Designing a minibinder for a BPSL0067 family protein

The binder covers a mixed surface on its target, a BPSL0067 family protein from Rhodospirillales: a helix bearing leucines and a histidine, strands presenting phenylalanine, glutamine and lysine, and a polar loop ending in two prolines.

Target sequence: MAKVIAGNTQVGESSECVALVKHLAPEVGRAADWQEGPPIRDFGVPPLERGTPIATFKNGRYPNKSSGNHAAIFLEYGVHDGQRGIWVFDQSKNDPPQKTFKQFPGRAEHYSVIKRK

Starting binder, 93 residues: SLDDLSDREVALRFARIFLLRPESEFNAFMRKNWKKLEKRFKKVAKKYGKDVEKYIEEVENADPDFDYDDAFNKLPIKAKVAVMRELLKVHDQ

Predicted starting complex, target first:
């Protein structure tokens, strides 16, 4: 049964993050059609514009499984609590979408730009 | 009406209008509309307490280099969404 939180209906795990990306960047199409683009690396590589859709990939594709994958909207490279990383707009389980930080190392380098085939 | 939107719908609309555009546009909007926003945020503070009160004070004392986005993002998520609703209401006027 879906858990209701603060005016949002929780539908499922990774489906919320995919739905967010498709809403804000509809040109990327269905997650099943996403292809892995350039990986995000430390020190601002590659240069990216605010609003770029990004995701974690496995073997060049976005997995059709409930865990181990995530999608977000890139906002900027930055520093938070002394760690370099990326600011993104995404949605975690049980919360409304918000700006969050993914640090290097450990989180940010797992993301690549979404390309559509 | 904005009052009929879920927290998710509010956050998505906020992102489209403010987060996906240059930060200078948000900062200019805050400065231009502060008189209206302050009144609205004081009502939000009645429900969400000292975190929103601190935010109001920080904006009132802001210099031209103040990072409105950083201060906003430090708010607890429920307070943040409540503030987003008021920002959107003023934006839509």
């Amino acid at each position: 049964m879906a858990k209701v939180i603060a005016g949002n209906t929780q539908v499922g795990e990774s489906s919320e993050c995919v739905a967010l990306v498709k809403h804000l960047a509809p040109e990327v199409g269905r997650a099943a059609d996403w292809q892995e683009g350039p990986p995000i690396r430390d020190f601002g590589v590659p240069p990216l514009e605010r609003g770029t859709p990004i995701a974690t990939f496995k073997n060049g594709r976005y997995p059709n499984k409930s865990s181990g994958n995530h999608a977000a909207i890139f906002l900027e490279y930055g520093v938070h609590d002394g760690q370099r990383g990326i600011w993104v707009f995404d949605q975690s389980k049980n919360d409304p979408p918000q700006k969050t930080f993914k640090q290097f190392p450990g989180r940010a380098e797992h993301y690549s730009v979404i390309k559509r085939k | 009406s904005l009052d009929d939107l879920s927290d998710r719908e509010v956050a998505l609309r906020f992102a489209r209008i403010f987060l996906l555009r240059p930060e200078s546009e948000f900062n200019a909007f805050m400065r231009k509309n502060w008189k209206k926003l302050e009144k609205r945020f004081k009502k939000v503070a009645k429900k969400y307490g000292k975190d929103v009160e601190k935010y109001i004070e920080e904006v009132e004392n802001a210099d031209p280099d103040f990072d409105y986005d950083d201060a906003f993002n430090k708010l607890p998520i429920k307070a943040k969404v409540a503030v987003m609703r008021e920002l959107l209401k003023v934006h839509d006027q």

The binder meets this surface with helices 1, 4 and 5. All structures and binding effects here are computed rather than measured, and may be mistaken. Each step is compared with the incumbent, the best design so far. Residues belong to the binder unless marked as the target's.

Step 1. In R16E/V59A/I77V, the outgoing Arg16 hydrogen-bonds to the backbone of target His23, Ile77 rests on target Pro96 and Gln98, and Val59 has no lasting contact. True or false: this variant binds less tightly than the starting design?

Prediction: True, far less tightly. No reliable complex emerges, so the responsible substitution is unclear. The starting design stays.

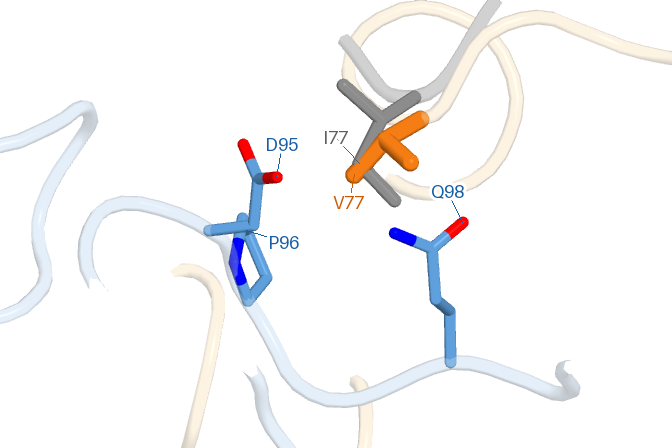
I77V overlaid on the incumbent's pose near target Pro96 and Gln98, with the old side chain gray, the new one orange and target residues blue. Here and below, any dashes link polar atoms that lie close in one sampled model; the description keeps to bonds found in a majority of the models.

Step 2. L19E/L20S/N73D/I77F replaces Leu19, which meets target Phe89 and Arg50, along with Leu20, Asn73 and Ile77, which lie against target Leu24, Lys99 and Pro96 respectively. Does it leave binding intact?

Prediction: No, it impairs binding severely and is dropped. The binder's placement becomes uncertain, plausibly because polar side chains cover a hydrophobic patch poorly.

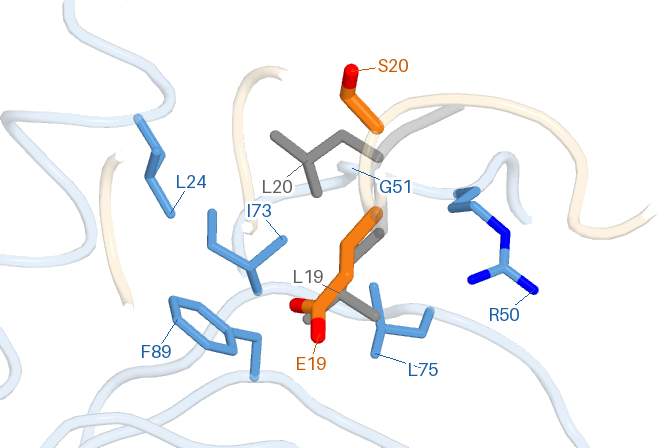
L19E/L20S overlaid on the incumbent's pose near target Leu24, Arg50 and Phe89.

Step 3. Imagine the incumbent altered only by R8Y/A15W. In helix 1, Arg8 hydrogen-bonds to target Gln91, and Ala15 sits against target Phe89. How would affinity compare?

Prediction: Much lower, so the incumbent stays. No dependable binding mode appears. Tryptophan may be too bulky here, and tyrosine cannot reproduce arginine's hydrogen bonding.

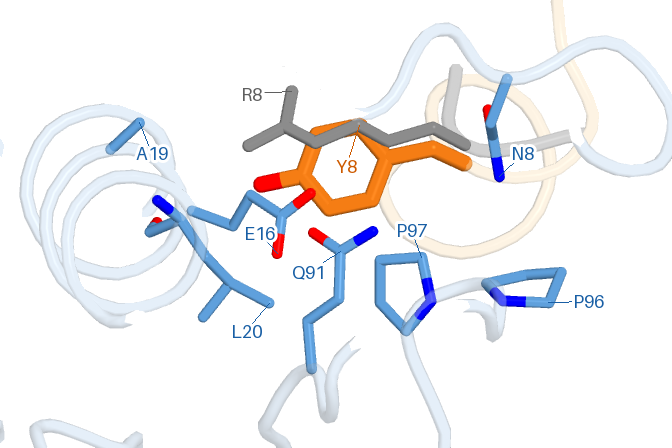
R8Y overlaid on the incumbent's pose near target Gln91, Pro96 and Pro97.

Step 4. A15G/K74A removes the Ala15 methyl group from beside target Phe89 and shortens Lys74, a helix 4 residue without steady target contact. What verdict describes the binding consequence?

Prediction: Improvement. Both substitutions carry forward. Gly15 only grazes target Phe89, the binder shifts, and Arg8 gains hydrogen bonds to the backbone of target Ser92, Lys93 and Asp95. Asp7 and Val81 lose their packing against target Pro96, as does Leu12 against target Leu20. Glycine may allow this reseating, although it is not tested alone.

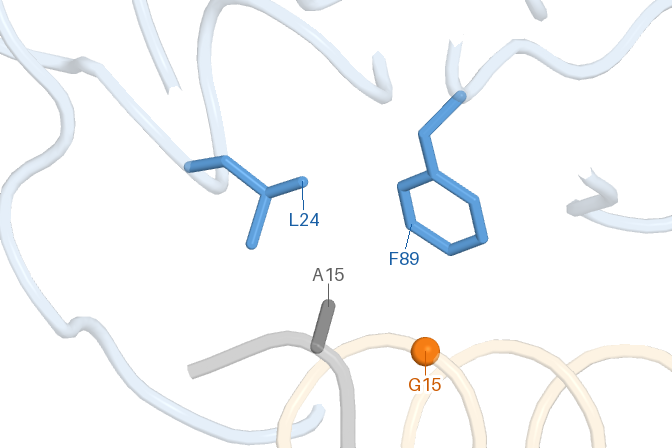
A15G with target Leu24 and Phe89.

Step 5. R8Q/A11D/L12M/D70E alters Arg8 at the target loop, Ala11 against target Pro97, Leu12 against target His23 and Leu24, and Asp70, which skims target His80. Is this an improvement in binding?

Prediction: No, a large regression, and it is discarded. The complex is poorly defined. Glutamine probably cannot match arginine's reach, and aspartate would press a charge against a proline ring.

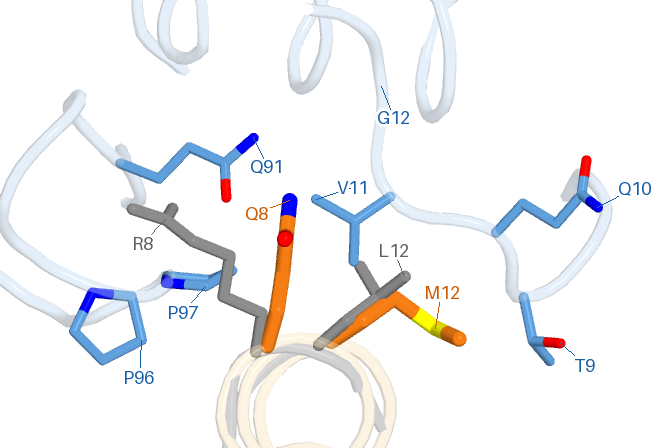
R8Q/L12M overlaid on the incumbent's pose near target Gln91, Pro96 and Pro97.

Step 6. R8M/D69Y/I77V/K80T changes Arg8 at the target loop, Asp69, salt-bridged to target Lys99, Ile77 on target Pro96, and Lys80, hydrogen-bonded to target Gln98. Would binding be weaker or stronger?

Prediction: Much weaker, most likely, so nothing is kept. No trustworthy placement results, perhaps because several polar links are removed together.

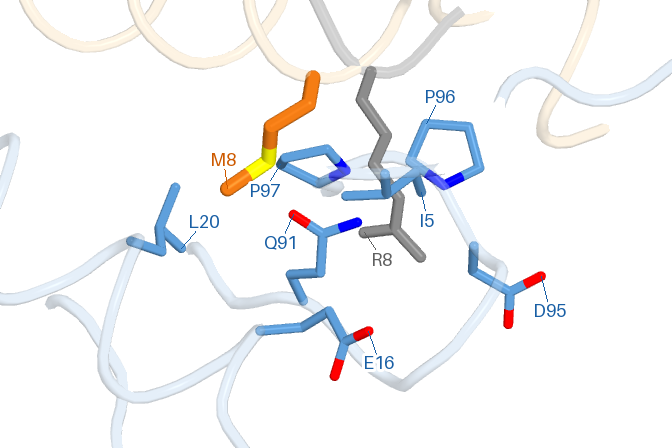
R8M with target Gln91, Asp95 and Pro97.

Step 7. R8T/A11Y/P22V/D69S replaces Arg8 and Ala11 beside target Pro97, Pro22, which brushes target Arg50, and Asp69, the partner of target Lys99. True or false: this variant binds less tightly than the incumbent?

Prediction: True, by a wide margin, and it is set aside. Its contacts cannot be assigned, but threonine seems too short to reach the target loop, and tyrosine may crowd it.

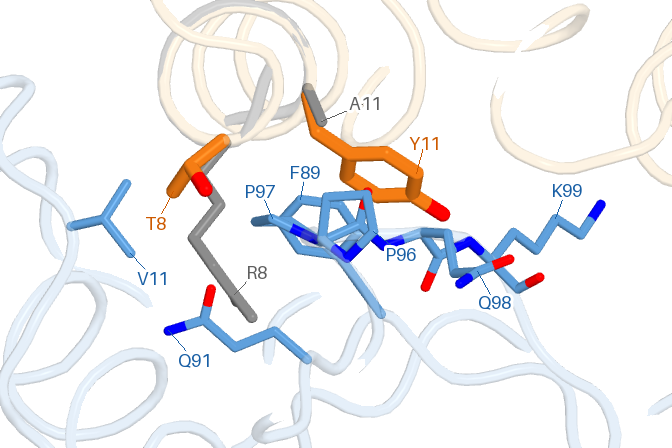
R8T/A11Y overlaid on the incumbent's pose near target Phe89, Gln91 and Pro97.

Step 8. R8A/A11N/L19M/E23D again changes loop-facing Arg8 and Ala11, plus Leu19, on target Phe89 and Lys99, and Glu23, which pairs with target Lys99. Does binding remain intact?

Prediction: No, it is badly impaired, and the incumbent holds. No clear arrangement emerges. Alanine cannot supply the Arg8 hydrogen bonds, and asparagine may fit poorly at position 11.

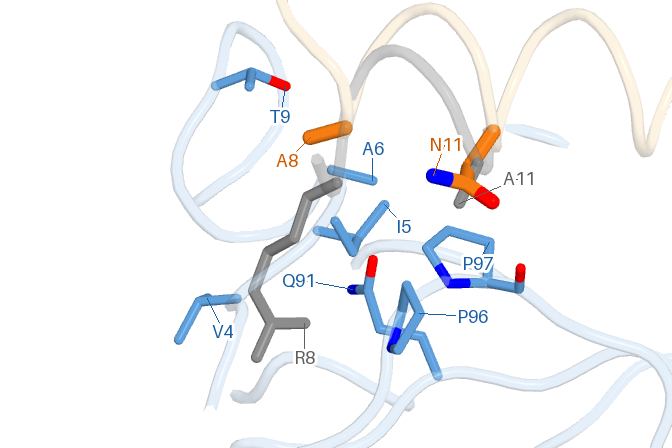
R8A/A11N with target Gln91, Pro96 and Pro97.

Step 9. Picture a binder differing only by R8A/I77V. Arg8 currently bonds to target Gln91, Ser92, Lys93 and Asp95, while Ile77 leans on target Pro96. How would its affinity compare?

Prediction: Lower, so it is not adopted. Val77 keeps the contact with target Pro96, whereas Ala8 hardly reaches the prolines and loses the hydrogen bonds, the likelier cause. The steeper fall in step 8 suggests that the other substitutions there add harm.

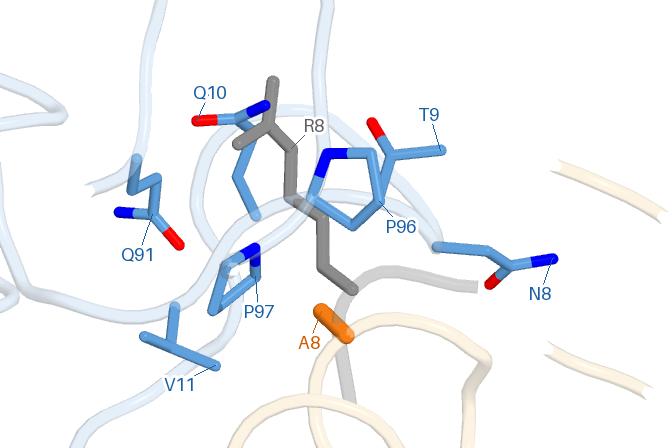
R8A with target Gln91, Pro96 and Pro97.

Step 10. R21Y/I77N exchanges Arg21, a loop residue in faint contact with target Arg50, and Ile77, in helix 5 against target Pro96. What happens to binding?

Prediction: Decline. The drop is large, no credible complex forms, and the variant is rejected. Polar asparagine may suit the proline ring poorly, though Tyr21 could also contribute.

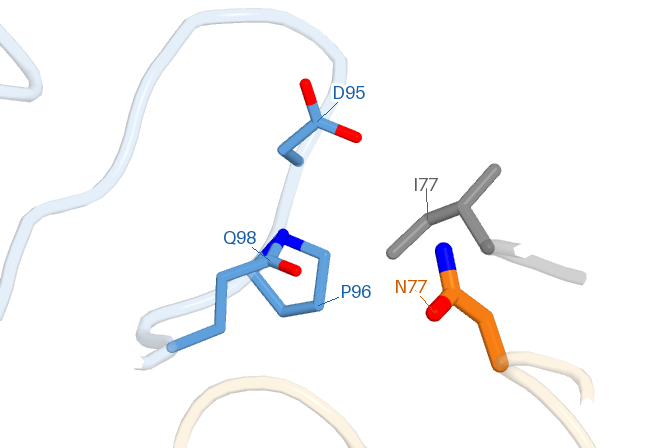
I77N with target Asp95, Pro96 and Gln98.

Step 11. R8I/L12F/L19Y/L20I replaces Arg8 at the target loop, Leu12 and Leu20 against target Leu24, and Leu19 against target Phe89. Does this improve binding?

Prediction: No, it is a major regression and is dropped. Ile8 turns to target Ala2 and Ile5, Phe12 adds target Pro97, Tyr19 adds target Leu75, and Ile20 moves to target Ile73 and Phe89. This packing apparently cannot repay the lost Arg8 hydrogen bonds and the broken salt bridge between Glu23 and target Lys99.

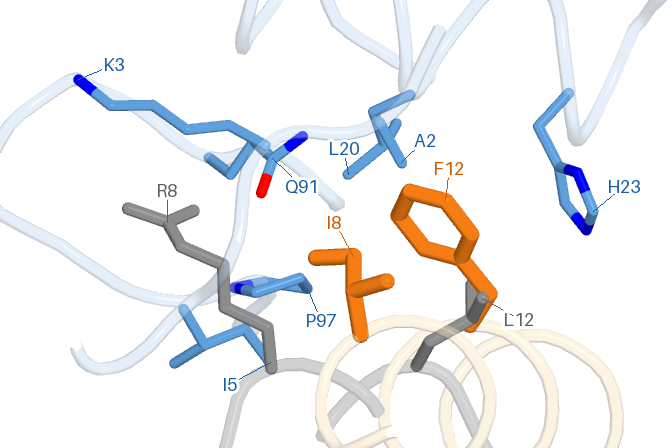
R8I/L12F with target Ala2, Ile5, His23 and Pro97.

Step 12. E9P/L12I/L19Y/E23M changes Glu9, which lacks a steady target partner, Leu12 on target His23 and Leu24, Leu19 on target Phe89, and Glu23, paired with target Lys99. Is binding left intact?

Prediction: No, it suffers greatly, and the incumbent remains. The binding mode is unresolved. Proline, lacking a backbone amide hydrogen, may distort helix 1 right beside Arg8.

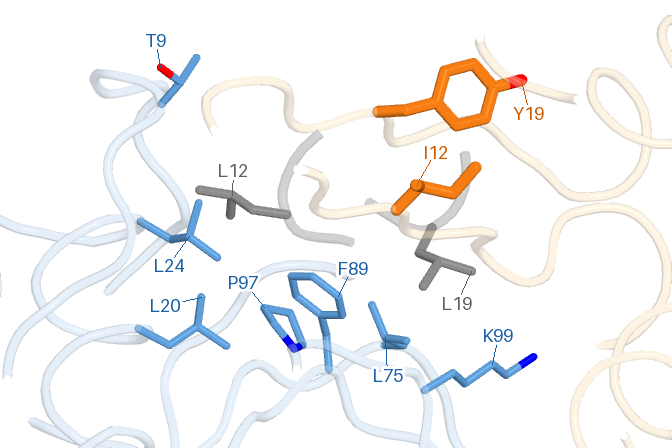
L12I/L19Y overlaid on the incumbent's pose near target Leu24, Phe89 and Lys99.

Step 13. E23F/D69H/I77M replaces Glu23 and Asp69, both salt-bridged to target Lys99, and Ile77 on target Pro96. Glu23 also lies near the like-charged target Glu76. True or false: this variant binds less tightly?

Prediction: False; binding is roughly equal, so the incumbent stays. Phe23 lies against target Arg50, Leu75, Glu76 and Lys99, His69 scarcely meets target Lys99, and Met77 covers target Pro96 and Gln98. Added packing and relieved repulsion may offset the lost salt bridges.

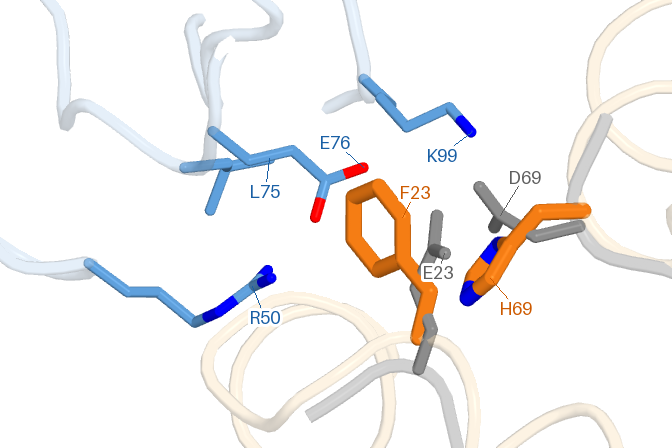
E23F/D69H with target Arg50, Leu75, Glu76 and Lys99.

Step 14. L12V/I77V/H91Y trims Leu12, on target His23 and Leu24, and Ile77, on target Pro96, and replaces His91, which makes no regular contact. Does it leave binding intact?

Prediction: Yes, and it improves it, becoming the incumbent. Val12 now meets target Pro97, Val77 retains target Pro96, and Glu9 reaches target Ile5. Helix 1 may sit more snugly, but no single substitution can be credited.

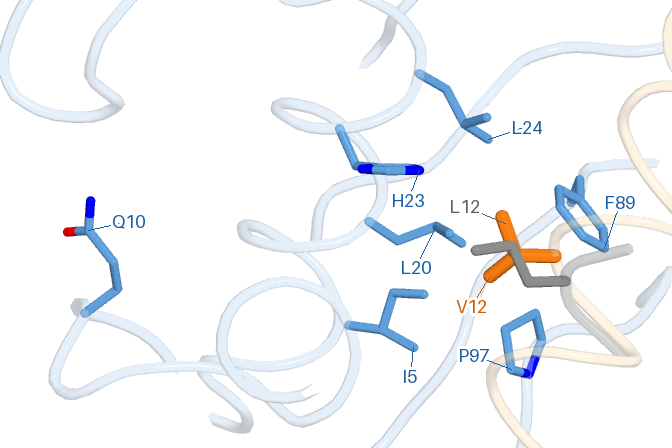
L12V with target Ile5, His23, Leu24 and Pro97.

Step 15. Suppose the incumbent takes D7G/A11G/D69L/N73P. Asp7 grazes target Pro96, Ala11 rests on target Pro97, and Asp69 and Asn73 both engage target Lys99. How would affinity compare?

Prediction: Far lower, so none is kept. No reliable placement is found. Glycines could loosen helix 1 and proline could kink helix 4, compounding the loss of a salt bridge.

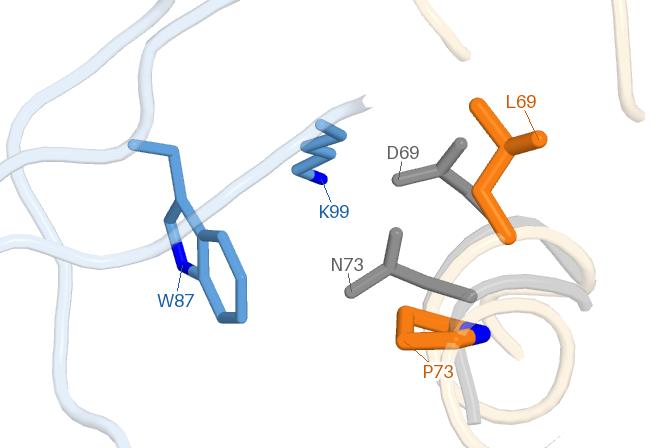
D69L/N73P overlaid on the incumbent's pose near target Trp87 and Lys99.

Step 16. V12L/G15A/E60A/Y91H enlarges Val12, on target Pro97, and Gly15, just within reach of target Phe89. Glu60 and Tyr91 have no stable target contacts. Which word sums up the effect on binding?

Prediction: Decline. It is steep, and the incumbent stands. Leu12 returns to target Leu20, His23 and Leu24, Ala15 to target Phe89, and Val81 to target Pro96, while Arg8 loses its bonds to the target backbone. This largely undoes step 4 with Ala74 still present, suggesting that the methyl at position 15 obstructs the favored seating.

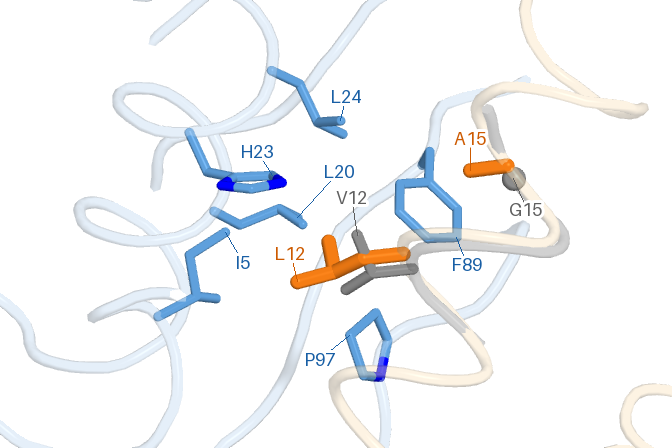
V12L/G15A with target Leu20, His23, Leu24 and Phe89.

Step 17. Y55F/D70L changes Tyr55 in helix 3 and Asp70 in helix 4, neither in steady contact with the target. Does this represent better binding?

Prediction: Yes, an improvement, and both carry forward. Leu70 settles against target Trp87, while Phe55 stays uninvolved. Nonpolar contact with the indole ring is the likelier cause, though the two are not tested separately.

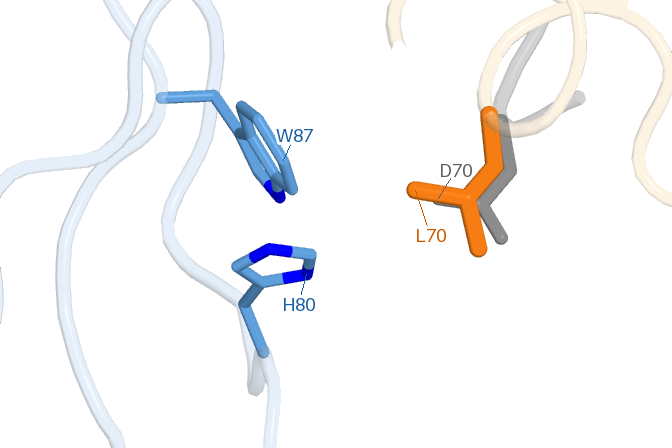
D70L with target His80 and Trp87.

Step 18. V12L/D65G/V83L/M84Q replaces Val12, against target Pro97, and Met84, which only brushes it. Asp65 in a loop and Val83 in helix 5 lack lasting target contacts. Would binding be weaker or stronger?

Prediction: Stronger, most likely, and all are kept. Leu12 meets target Val4, His23 and Leu24. The other new residues make no steady contact, so contacts do not explain their share. Leucine appears acceptable alongside Gly15, which again points to Ala15 in step 16.

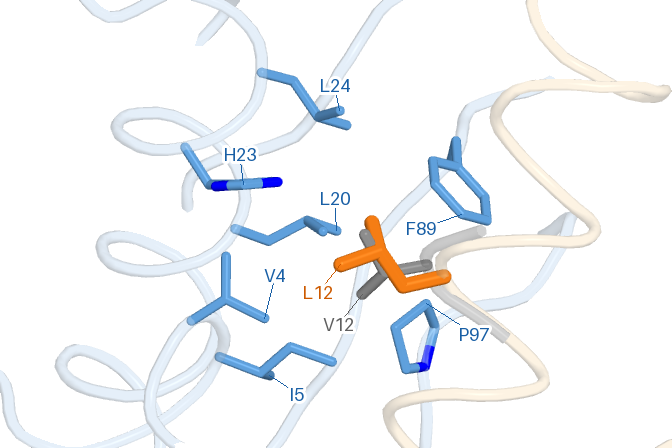
V12L with target Val4, His23, Leu24 and Pro97.

The step 18 design is the best overall, predicted to bind far better than the start. It carries A15G/Y55F/D65G/D70L/K74A/I77V/V83L/M84Q/H91Y.

Final binder: SLDDLSDREVALRFGRIFLLRPESEFNAFMRKNWKKLEKRFKKVAKKYGKDVEKFIEEVENADPGFDYDLAFNALPVKAKVALQRELLKVYDQ

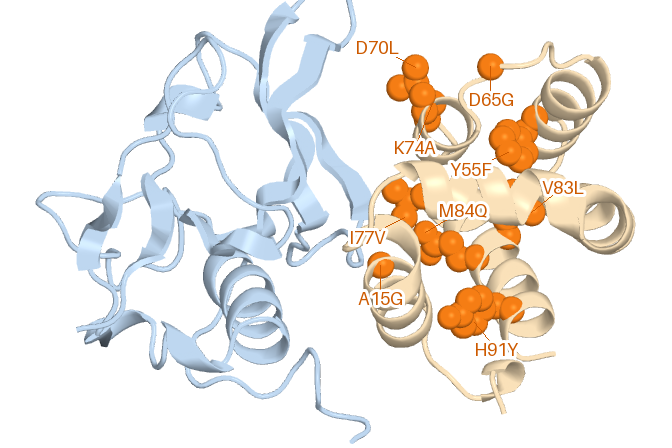
The final complex, with the target pale blue, the binder pale orange and side chains that differ from the start as orange spheres.

For this target, the predictions favor arginine at position 8, hydrogen-bonded to target Gln91 and the backbone of target Ser92, Lys93 and Asp95. Every variant replacing it fares worse, though none changes it alone. Glycine at 15 appears to permit that fit, with a small alanine at 11 against target Pro97.

Around this center, they favor moderate nonpolar side chains: leucine or valine at 12, leucines at 19 and 20 over target Phe89 and Leu24, leucine at 70 on target Trp87, and valine or isoleucine at 77 on target Pro96. Asp69 and Asn73 engage target Lys99, and Lys80 bonds to target Gln98, although the salt bridge seems exchangeable for packing elsewhere.

With the caution that these substitutions come in groups, the predictions argue against bulk at 11 or 15, polar replacements on the hydrophobic contacts, prolines within the contacting helices, and giving up the Arg8 hydrogen bonds for more hydrophobic surface.